Interviewer: An arginine on a helix stands out at this site on a Fis family transcriptional regulator from Shewanella. The target sequence is: MKKSDKKRDNQIRQQLTLVCDLLMSECEGFQWLTHSVNYTAFPKSLKVICVFSNEAQITKVKLAKQDAFIVQMISHYLQAVSVEITAGQIVLDSEAACDSQHEGNWAKRLT

The binder is a nanobody, which starts as: QVQLVETGGGLVQPGGSLRLSCAASGFTFSSYSMGWARQVPGKGLEWVSYIYTDGGTLYQSSVKGRFTISRDNAKSTVYLQMNSLKPEDTAVYYCARLREYSGAFYGIGAADYWGQGTQVTVSS

In silico complex, binder last:
């Protein structure tokens, strides 16, 4: 990873920490998030994965239009470090889905 | 089996320092991001600091500048150097292993194993 990519990644980490704290307080069932990125195709390669306990909670989030809120907050925080992200780069996922489809192995699921 | 054993807790006066250690065994230590969380009396469990496999670190805002997380992969140990301690830092401190993944995780729910905890008490 180039020095400039490391600095950019640190900026993203700082903003996503704030997003995580917000989602923990505002979205029932939210557990944790992560990002993945290939800096040779940045910023379109950036993905943010928001993990909930189960699929029913994701359904509730979508029915309440909280998925739009999640996209808005991630976009807002990343804009502060000049990182553009769109809704297609943000994924809602669950521990239950990872358990059933990848035996709880997030490294396999997120590749 | 995975084991995380915290040491270094104790009673210290405000302004004092402590160094916590977490000895890890039962897994390939260098492949896992690690962290510290704390249980403050009357509050839930809150994250304190993470250290990722690439050496990157994150700190909760209330401890940034006072606490330093580090790791020694050769010793399978993660450390938390706590300086300028305040009564508000009184808590049981837990070592945590984060799920296996090469990226940075955010949130207390990313931990898959926890230690038994060590008590830190900051009082005059």
């Amino acid at each position: 990873m180039k020095k400039s990519d490391k600095k950019r990644d640190n900026q993203i980490r700082q903003q996503l920490t704030l997003v995580c704290d917000l989602l923990m307080s505002e979205c029932e069932g939210f557990q944790w998030l992560t990002h993945s990125v290939n800096y040779t195709a940045f910023p379109k390669s950036l993905k943010v994965i928001c993990v909930f306990s189960n699929e029913a909670q994701i359904t509730k989030v979508k029915l309440a239009k909280q998925d739009a809120f999640i996209v808005q907050m991630i976009s807002h925080y990343l804009q502060a470090v000049s990182v553009e992200i769109t809704a297609g780069q943000i994924v809602l996922d669950s521990e239950a889905a990872c358990d059933s489809q990848h035996e709880g192995n997030w490294a396999k699921r997120l590749t | 089996q995975v084991q995380l054993v915290e040491t270094g807790g104790g009673l210290v006066q405000p302004g004092g320092s402590l160094r916590l250690s977490c000895a890890a065994s039962g897994f390939t230590f260098s492949s896992y991001s690690m962290g510290w969380a704390r249980q403050v009396p009357g509050k839930g469990l809150e994250w304190v600091s993470y250290i990722y496999t690439d050496g990157g670190t994150l700190y909760q805002s209330s401890v940034k500048g006072r606490f330093t997380i580090s790791r020694d992969n050769a010793k399978s140990t993660v450390y938390l150097q706590m300086n300028s301690l305040k009564p508000e830092d009184t808590a049981v401190y837990y070592c945590a292993r984060l799920r296996e993944y090469s990226g940075a995780f955010y949130g207390i729910g990313a931990a898959d194993y926890w230690g038994q905890g060590t008590q830190v008490t900051v009082s005059s």

How does it meet that arginine?

Designer: The structures and outcomes here all come from computation, and none has been checked by experiment. Numbering runs sequentially along each chain, without an antibody scheme. The arginine is the target's R13. It forms a salt bridge with the binder's D54 and lies against L58, both in CDR2, and against A104 and Y106 in CDR3. CDR3 also covers the target strand from W32 to H35, and its R99 pairs with the target's E95. In the framework, W47 rests on the target's T17.

Interviewer: Would the Y106R candidate hurt the binder's grip on the target?

Designer: Yes, it is predicted to weaken binding greatly. The tyrosine lies between the target's helix, at R13, L16 and C20, and its strand, at L33 and T34, with a hydrogen bond to H35. With arginine, the binder has no reliable placement. A positive charge probably suits neither this largely nonpolar groove nor the neighbouring R13.

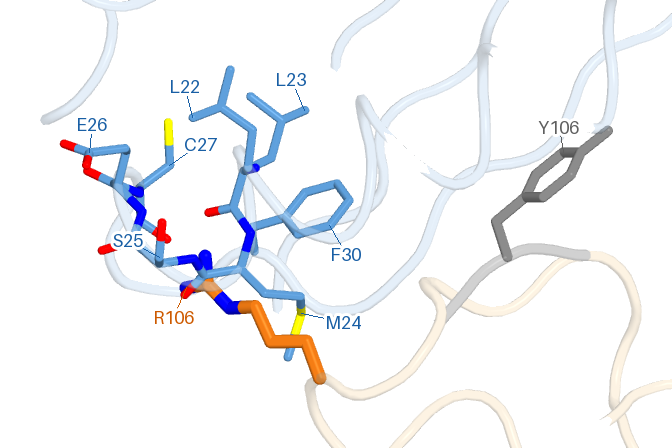
Y106R laid onto the earlier design's pose, with the old side chain gray, the new one orange, and target residues L22 to C27 and F30 blue. In every panel, a dashed line is a polar contact in that particular model; the text goes by what most predictions agree on, which may be fewer bonds.

Interviewer: Does D54T improve binding, or is it a liability?

Designer: It's a predicted liability. The aspartate sits near a like charge, the target's D9, but also makes the salt bridge to R13. Threonine only grazes the target's K6 and R13, and although some packing appears elsewhere, the binder's W47 leaves T17. The bridge seems to be worth more than any relief from repulsion.

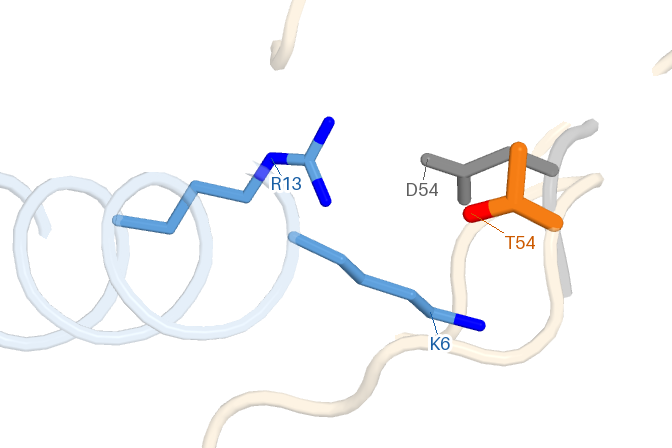
D54T beside the target's K6 and R13.

Interviewer: In what direction, if any, would A104L move binding?

Designer: Downward, in the prediction. Alanine touches the target's R13 and hydrogen bonds through its backbone to T34. Leucine keeps both interactions and reaches H35 too, so the contacts don't explain the decline. The larger side chain may be awkward to accommodate.

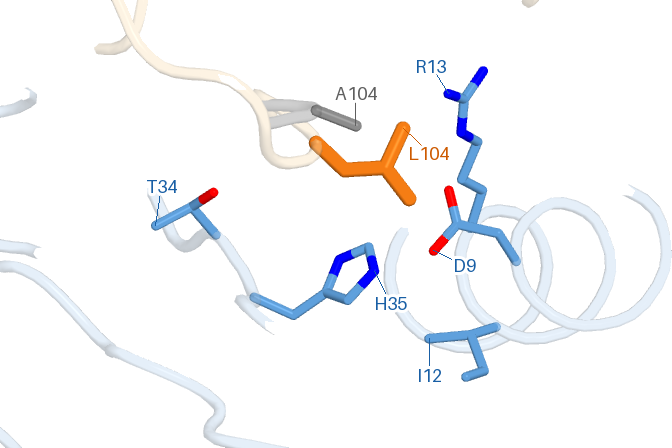
A104L among the target's D9, I12, R13, T34 and H35.

Interviewer: Would Y52R, in CDR2, loosen the binder's hold?

Designer: Yes, the expected loss is large. The tyrosine only brushes the target's R13, yet the arginine variant yields no dependable bound arrangement. A plausible cause is repulsion between the new positive charge and R13.

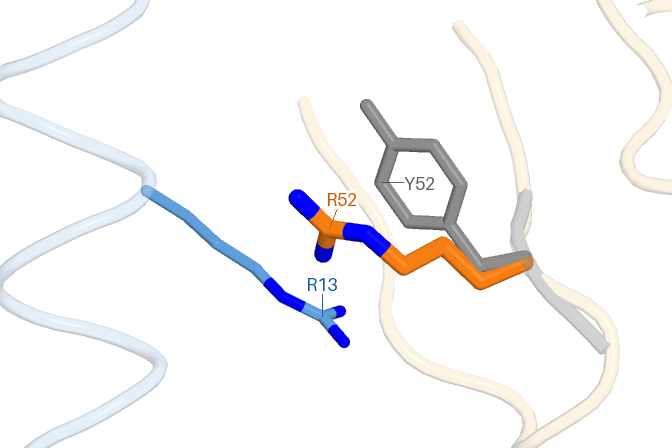
Y52R laid onto the earlier design's pose, beside the target's R13.

Interviewer: Is Y101F an improvement or a liability?

Designer: Neither; it's about neutral for modelled binding. This CDR3 tyrosine lies against the target's T34 and L110. Phenylalanine, the same ring without the hydroxyl, keeps both and adds A107. In this setting the hydroxyl appears dispensable, but the substitution isn't carried forward.

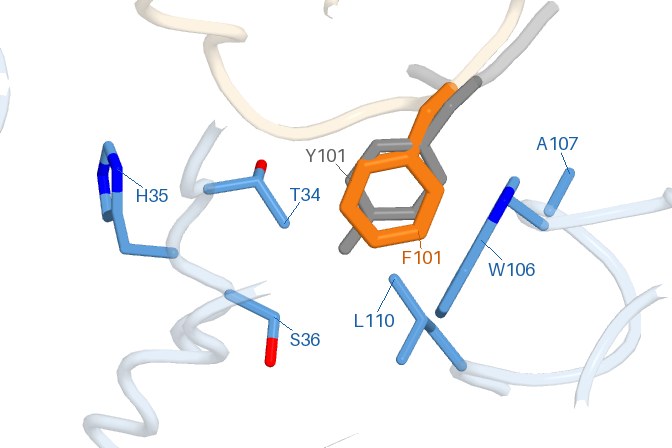
Y101F with the target's T34, H35, S36, W106, A107 and L110.

Interviewer: Which way, if any, would G56L shift binding?

Designer: Predicted binding stays roughly put. The CDR2 glycine hardly reaches the target's R13, whereas leucine settles against N10 and R13, and a little more packing appears elsewhere. Those additions bring no clear benefit, so the starting sequence remains the best design so far.

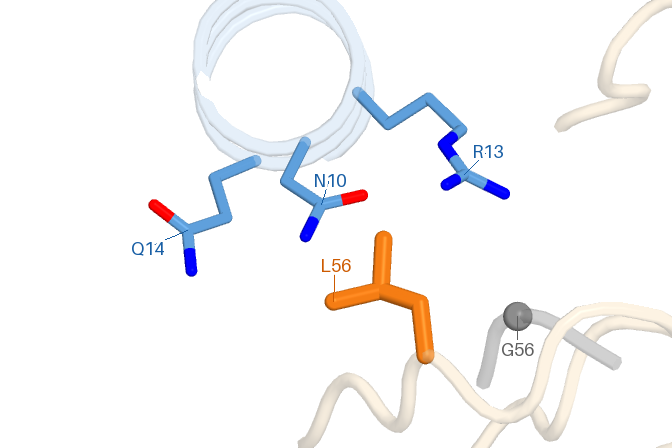
G56L near the target's N10, R13 and Q14.

Interviewer: Would Y106I hurt the grip?

Designer: No, it is predicted to improve it greatly. Isoleucine gives up the tyrosine's contact with the target's T34 and its hydrogen bond to H35. It keeps R13, L16, C20 and L33, including the backbone pairing with L33, and adds T17. Elsewhere, the binder's G109 gains a backbone hydrogen bond with the target's Q31 and L58 reaches Q14, while R99 comes off W32.

My inference is that a compact, branched hydrophobe fits the groove better and lets CDR3 lie more closely along the strand. This candidate becomes the best design so far.

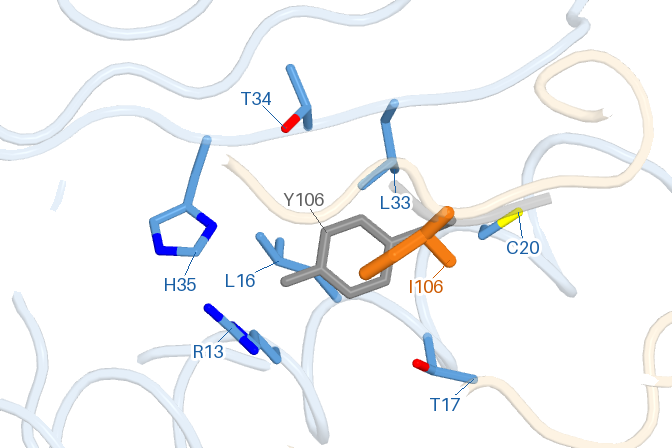
Y106I among the target's R13, L16, T17, C20, L33, T34 and H35.

Interviewer: With I106 in place, does Y101L help binding or harm it?

Designer: It's a serious liability in the prediction. Here the tyrosine touches the target's T34, A107 and L110. Leucine keeps the latter pair but trades T34 for the target's W32 and W106, and the binder's F105 loses T34 as well. Leucine may be unable to support the packing against the strand as tyrosine does.

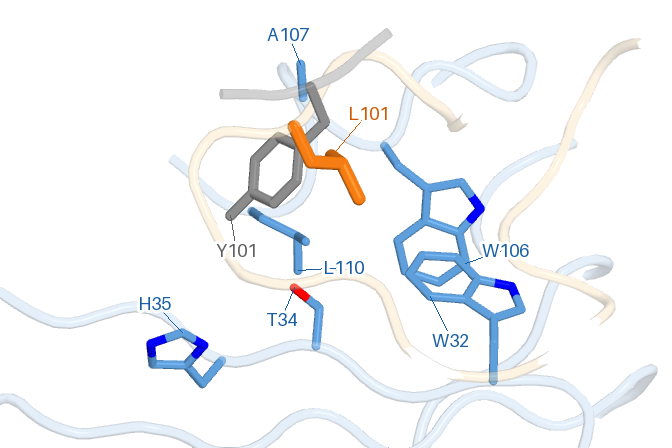
Y101L with the target's W32, T34, H35, W106, A107 and L110.

Interviewer: In what direction, if any, would L58N take binding?

Designer: Downward, as computed. Leucine lies against the target's R13 and Q14. Asparagine keeps R13 but exchanges Q14 for T17, where it makes a hydrogen bond, and the binder's A110 loses the target's W32. A polar group must shed water to enter an interface, and the new bond may not repay that cost and the lost packing.

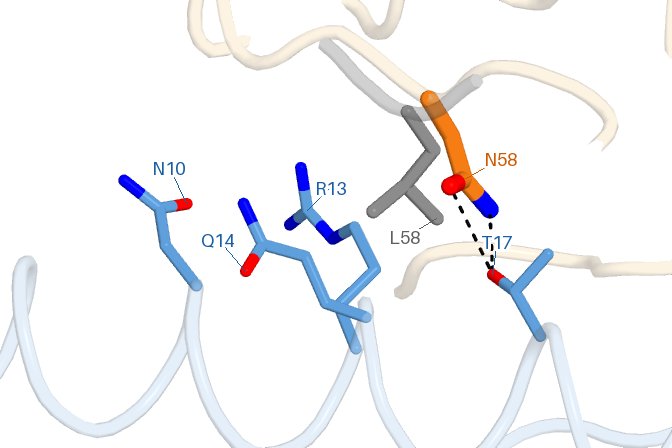
L58N beside the target's N10, R13, Q14 and T17.

Interviewer: Would I106W weaken the binder's hold?

Designer: Yes, predicted binding falls sharply. Tryptophan touches the same target residues as isoleucine and retains the backbone bond with L33, so the contacts alone give no explanation. Since tyrosine also does much worse than isoleucine here, I suspect that bulky rings fit the groove poorly.

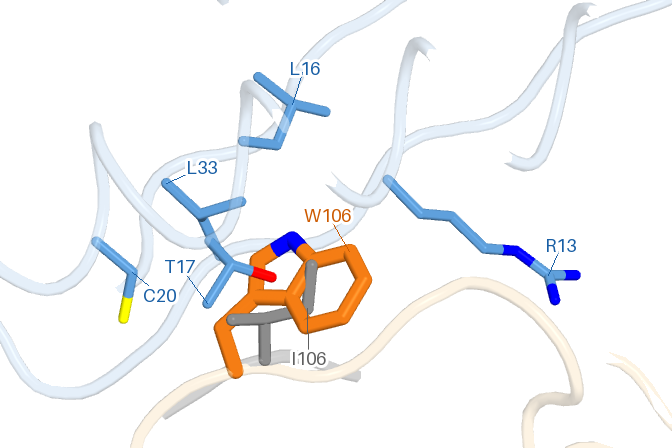
I106W among the target's R13, L16, T17, C20 and L33.

Interviewer: Is Y101F a benefit or a liability now that the binder carries I106?

Designer: It's a large predicted liability. Phenylalanine keeps the target's A107 and L110 but loses T34. In the starting design, the same substitution keeps T34 and is neutral, while here both leucine and phenylalanine lose it and fare badly. That suggests the hydroxyl's value depends on how the rest of CDR3 sits, so a neutral result need not transfer between designs.

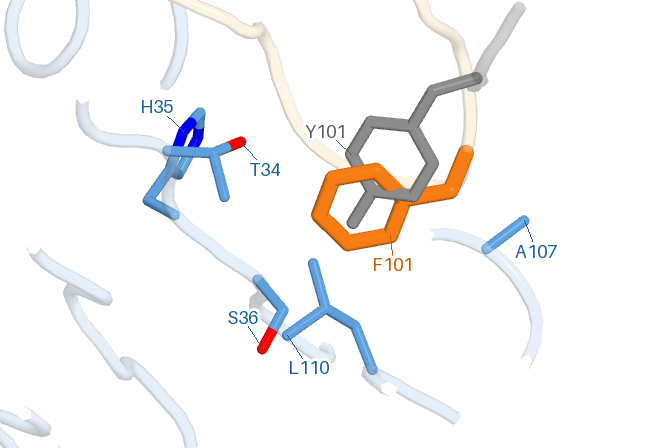
Y101F in the I106 design, with the target's T34, H35, S36, A107 and L110.

Interviewer: Where, if anywhere, would I106S move binding?

Designer: Downward, by prediction. Serine keeps the backbone bond with the target's L33, still touches T17 and C20, and adds a hydrogen bond to T17. However, it no longer reaches R13 or L16. It probably underfills the groove, though that costs less than putting tryptophan there.

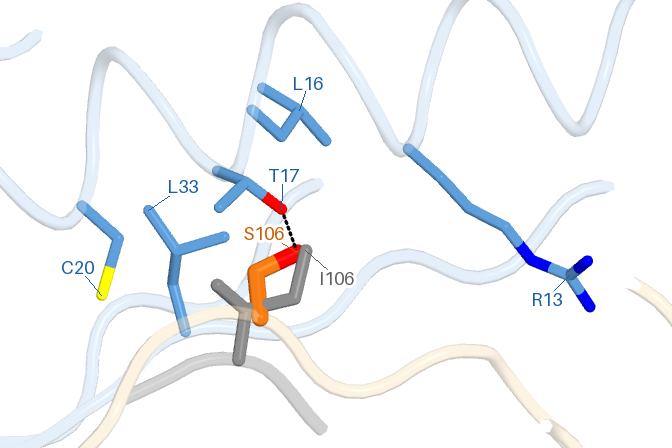
I106S among the target's R13, L16, T17, C20 and L33.

Interviewer: Would the Y52W candidate hurt the grip?

Designer: No, it is expected to improve it. Where tyrosine only skims the target's R13, tryptophan rests against it. A broad, electron-rich ring is a good partner for arginine's flat, positive end, which could explain this gain and is consistent with the poor result for Y52R. W52 joins I106 in the best design so far.

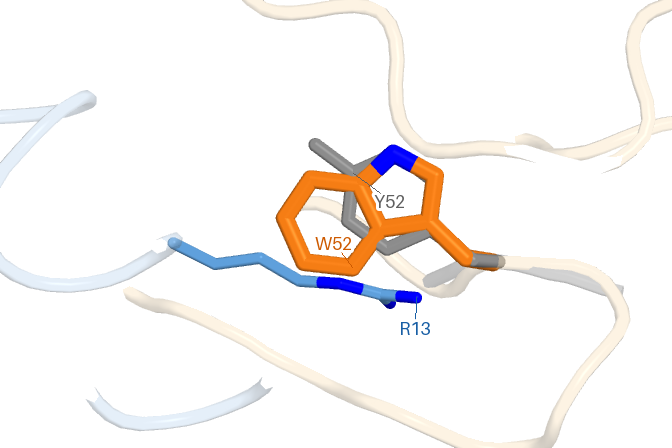
Y52W beside the target's R13.

Interviewer: Does L58W improve binding, or is it a liability?

Designer: It's a major liability for modelled binding. Tryptophan abandons leucine's contacts with the target's R13 and Q14 and sits on T17. The binder's W47 loses both its own contact with T17 and a hydrogen bond to the target's D21. The big ring appears to displace its framework neighbour, and a new backbone hydrogen bond from the binder's T57 to Q14 doesn't compensate.

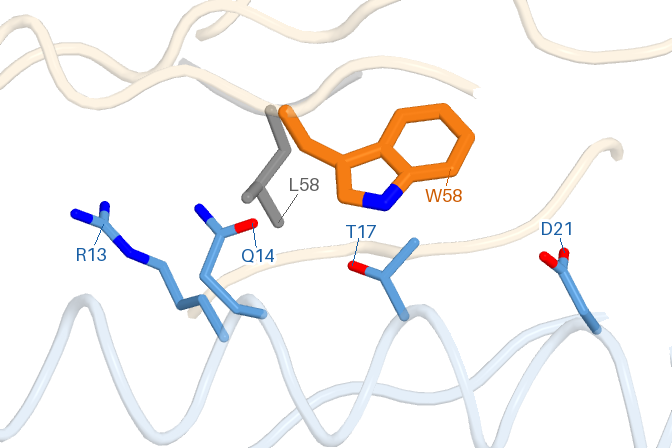
L58W with the target's R13, Q14, T17 and D21.

Interviewer: In what direction, if any, would R99A move binding?

Designer: Steeply downward, in the prediction. Alanine loses the salt bridge to the target's E95 and makes no lasting contact of its own. The binder's Y101 and F105 also lose the target's A107 and L110, respectively. The charge pair may help hold this side of CDR3 against the target.

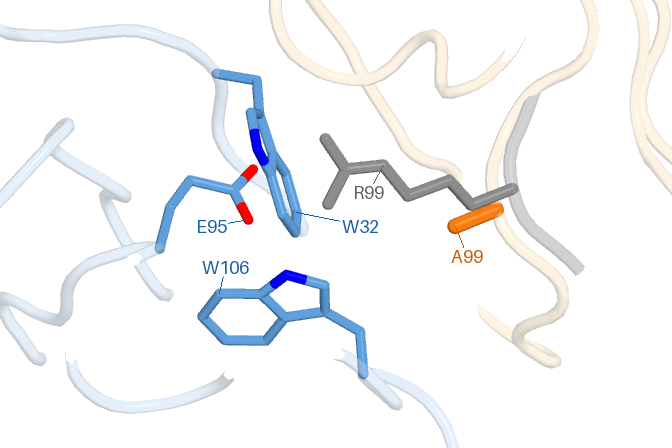
R99A near the target's W32, E95 and W106.

Interviewer: Would R99K hurt the binder's hold?

Designer: No, predicted binding improves. Lysine preserves the salt bridge to E95 and also lies against the target's W106. Its slimmer tip may let it satisfy the charge while fitting beside that ring. The substitution is kept.

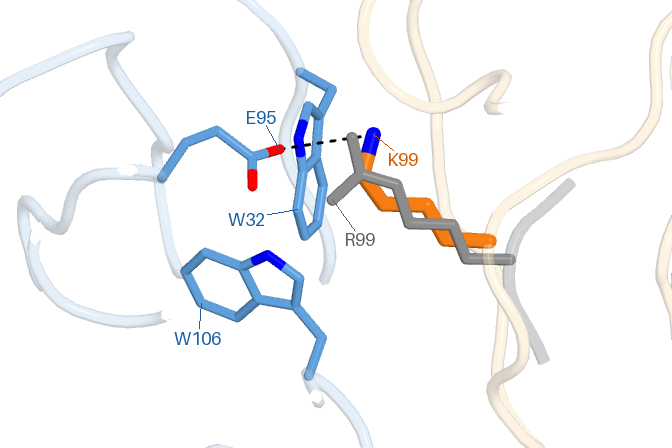
R99K near the target's W32, E95 and W106.

Interviewer: Which design comes out best overall?

Designer: The one carrying Y52W/R99K/Y106I, which is predicted to bind far better than the start and has a confidently modelled interface. Its sequence is: QVQLVETGGGLVQPGGSLRLSCAASGFTFSSYSMGWARQVPGKGLEWVSYIWTDGGTLYQSSVKGRFTISRDNAKSTVYLQMNSLKPEDTAVYYCARLKEYSGAFIGIGAADYWGQGTQVTVSS

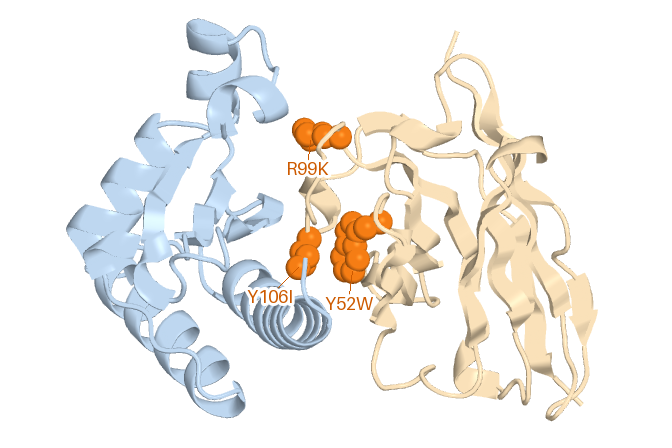
The whole final complex, with the target pale blue, the binder pale orange and the Y52W/R99K/Y106I side chains as orange spheres.

Interviewer: So what does this target want from a binder?

Designer: The predictions favor a compact hydrophobe, isoleucine, at binder position 106, between the target's helix and strand. Around it, the backbone of CDR3 residues 104, 106 and 109 hydrogen bonds to the target's T34, L33 and Q31, while the binder's F105 and A110 cover W32. For the target's R13, they favor tryptophan at binder position 52, an acidic partner at 54 and leucine at 58. Toward the target's E95 and the helix bearing W106, they favor a positive charge at binder position 99, lysine over arginine, and tyrosine at 101.

They argue against arginine at binder positions 52 or 106, bulky rings or serine at 106, leucine in place of the small A104, and asparagine or tryptophan at 58. They also disfavor giving up either salt bridge, or replacing Y101 once I106 is present. Added contacts alone are a poor guide here: the predictions favor side chains that suit the local space and charge while leaving the main interactions around them intact.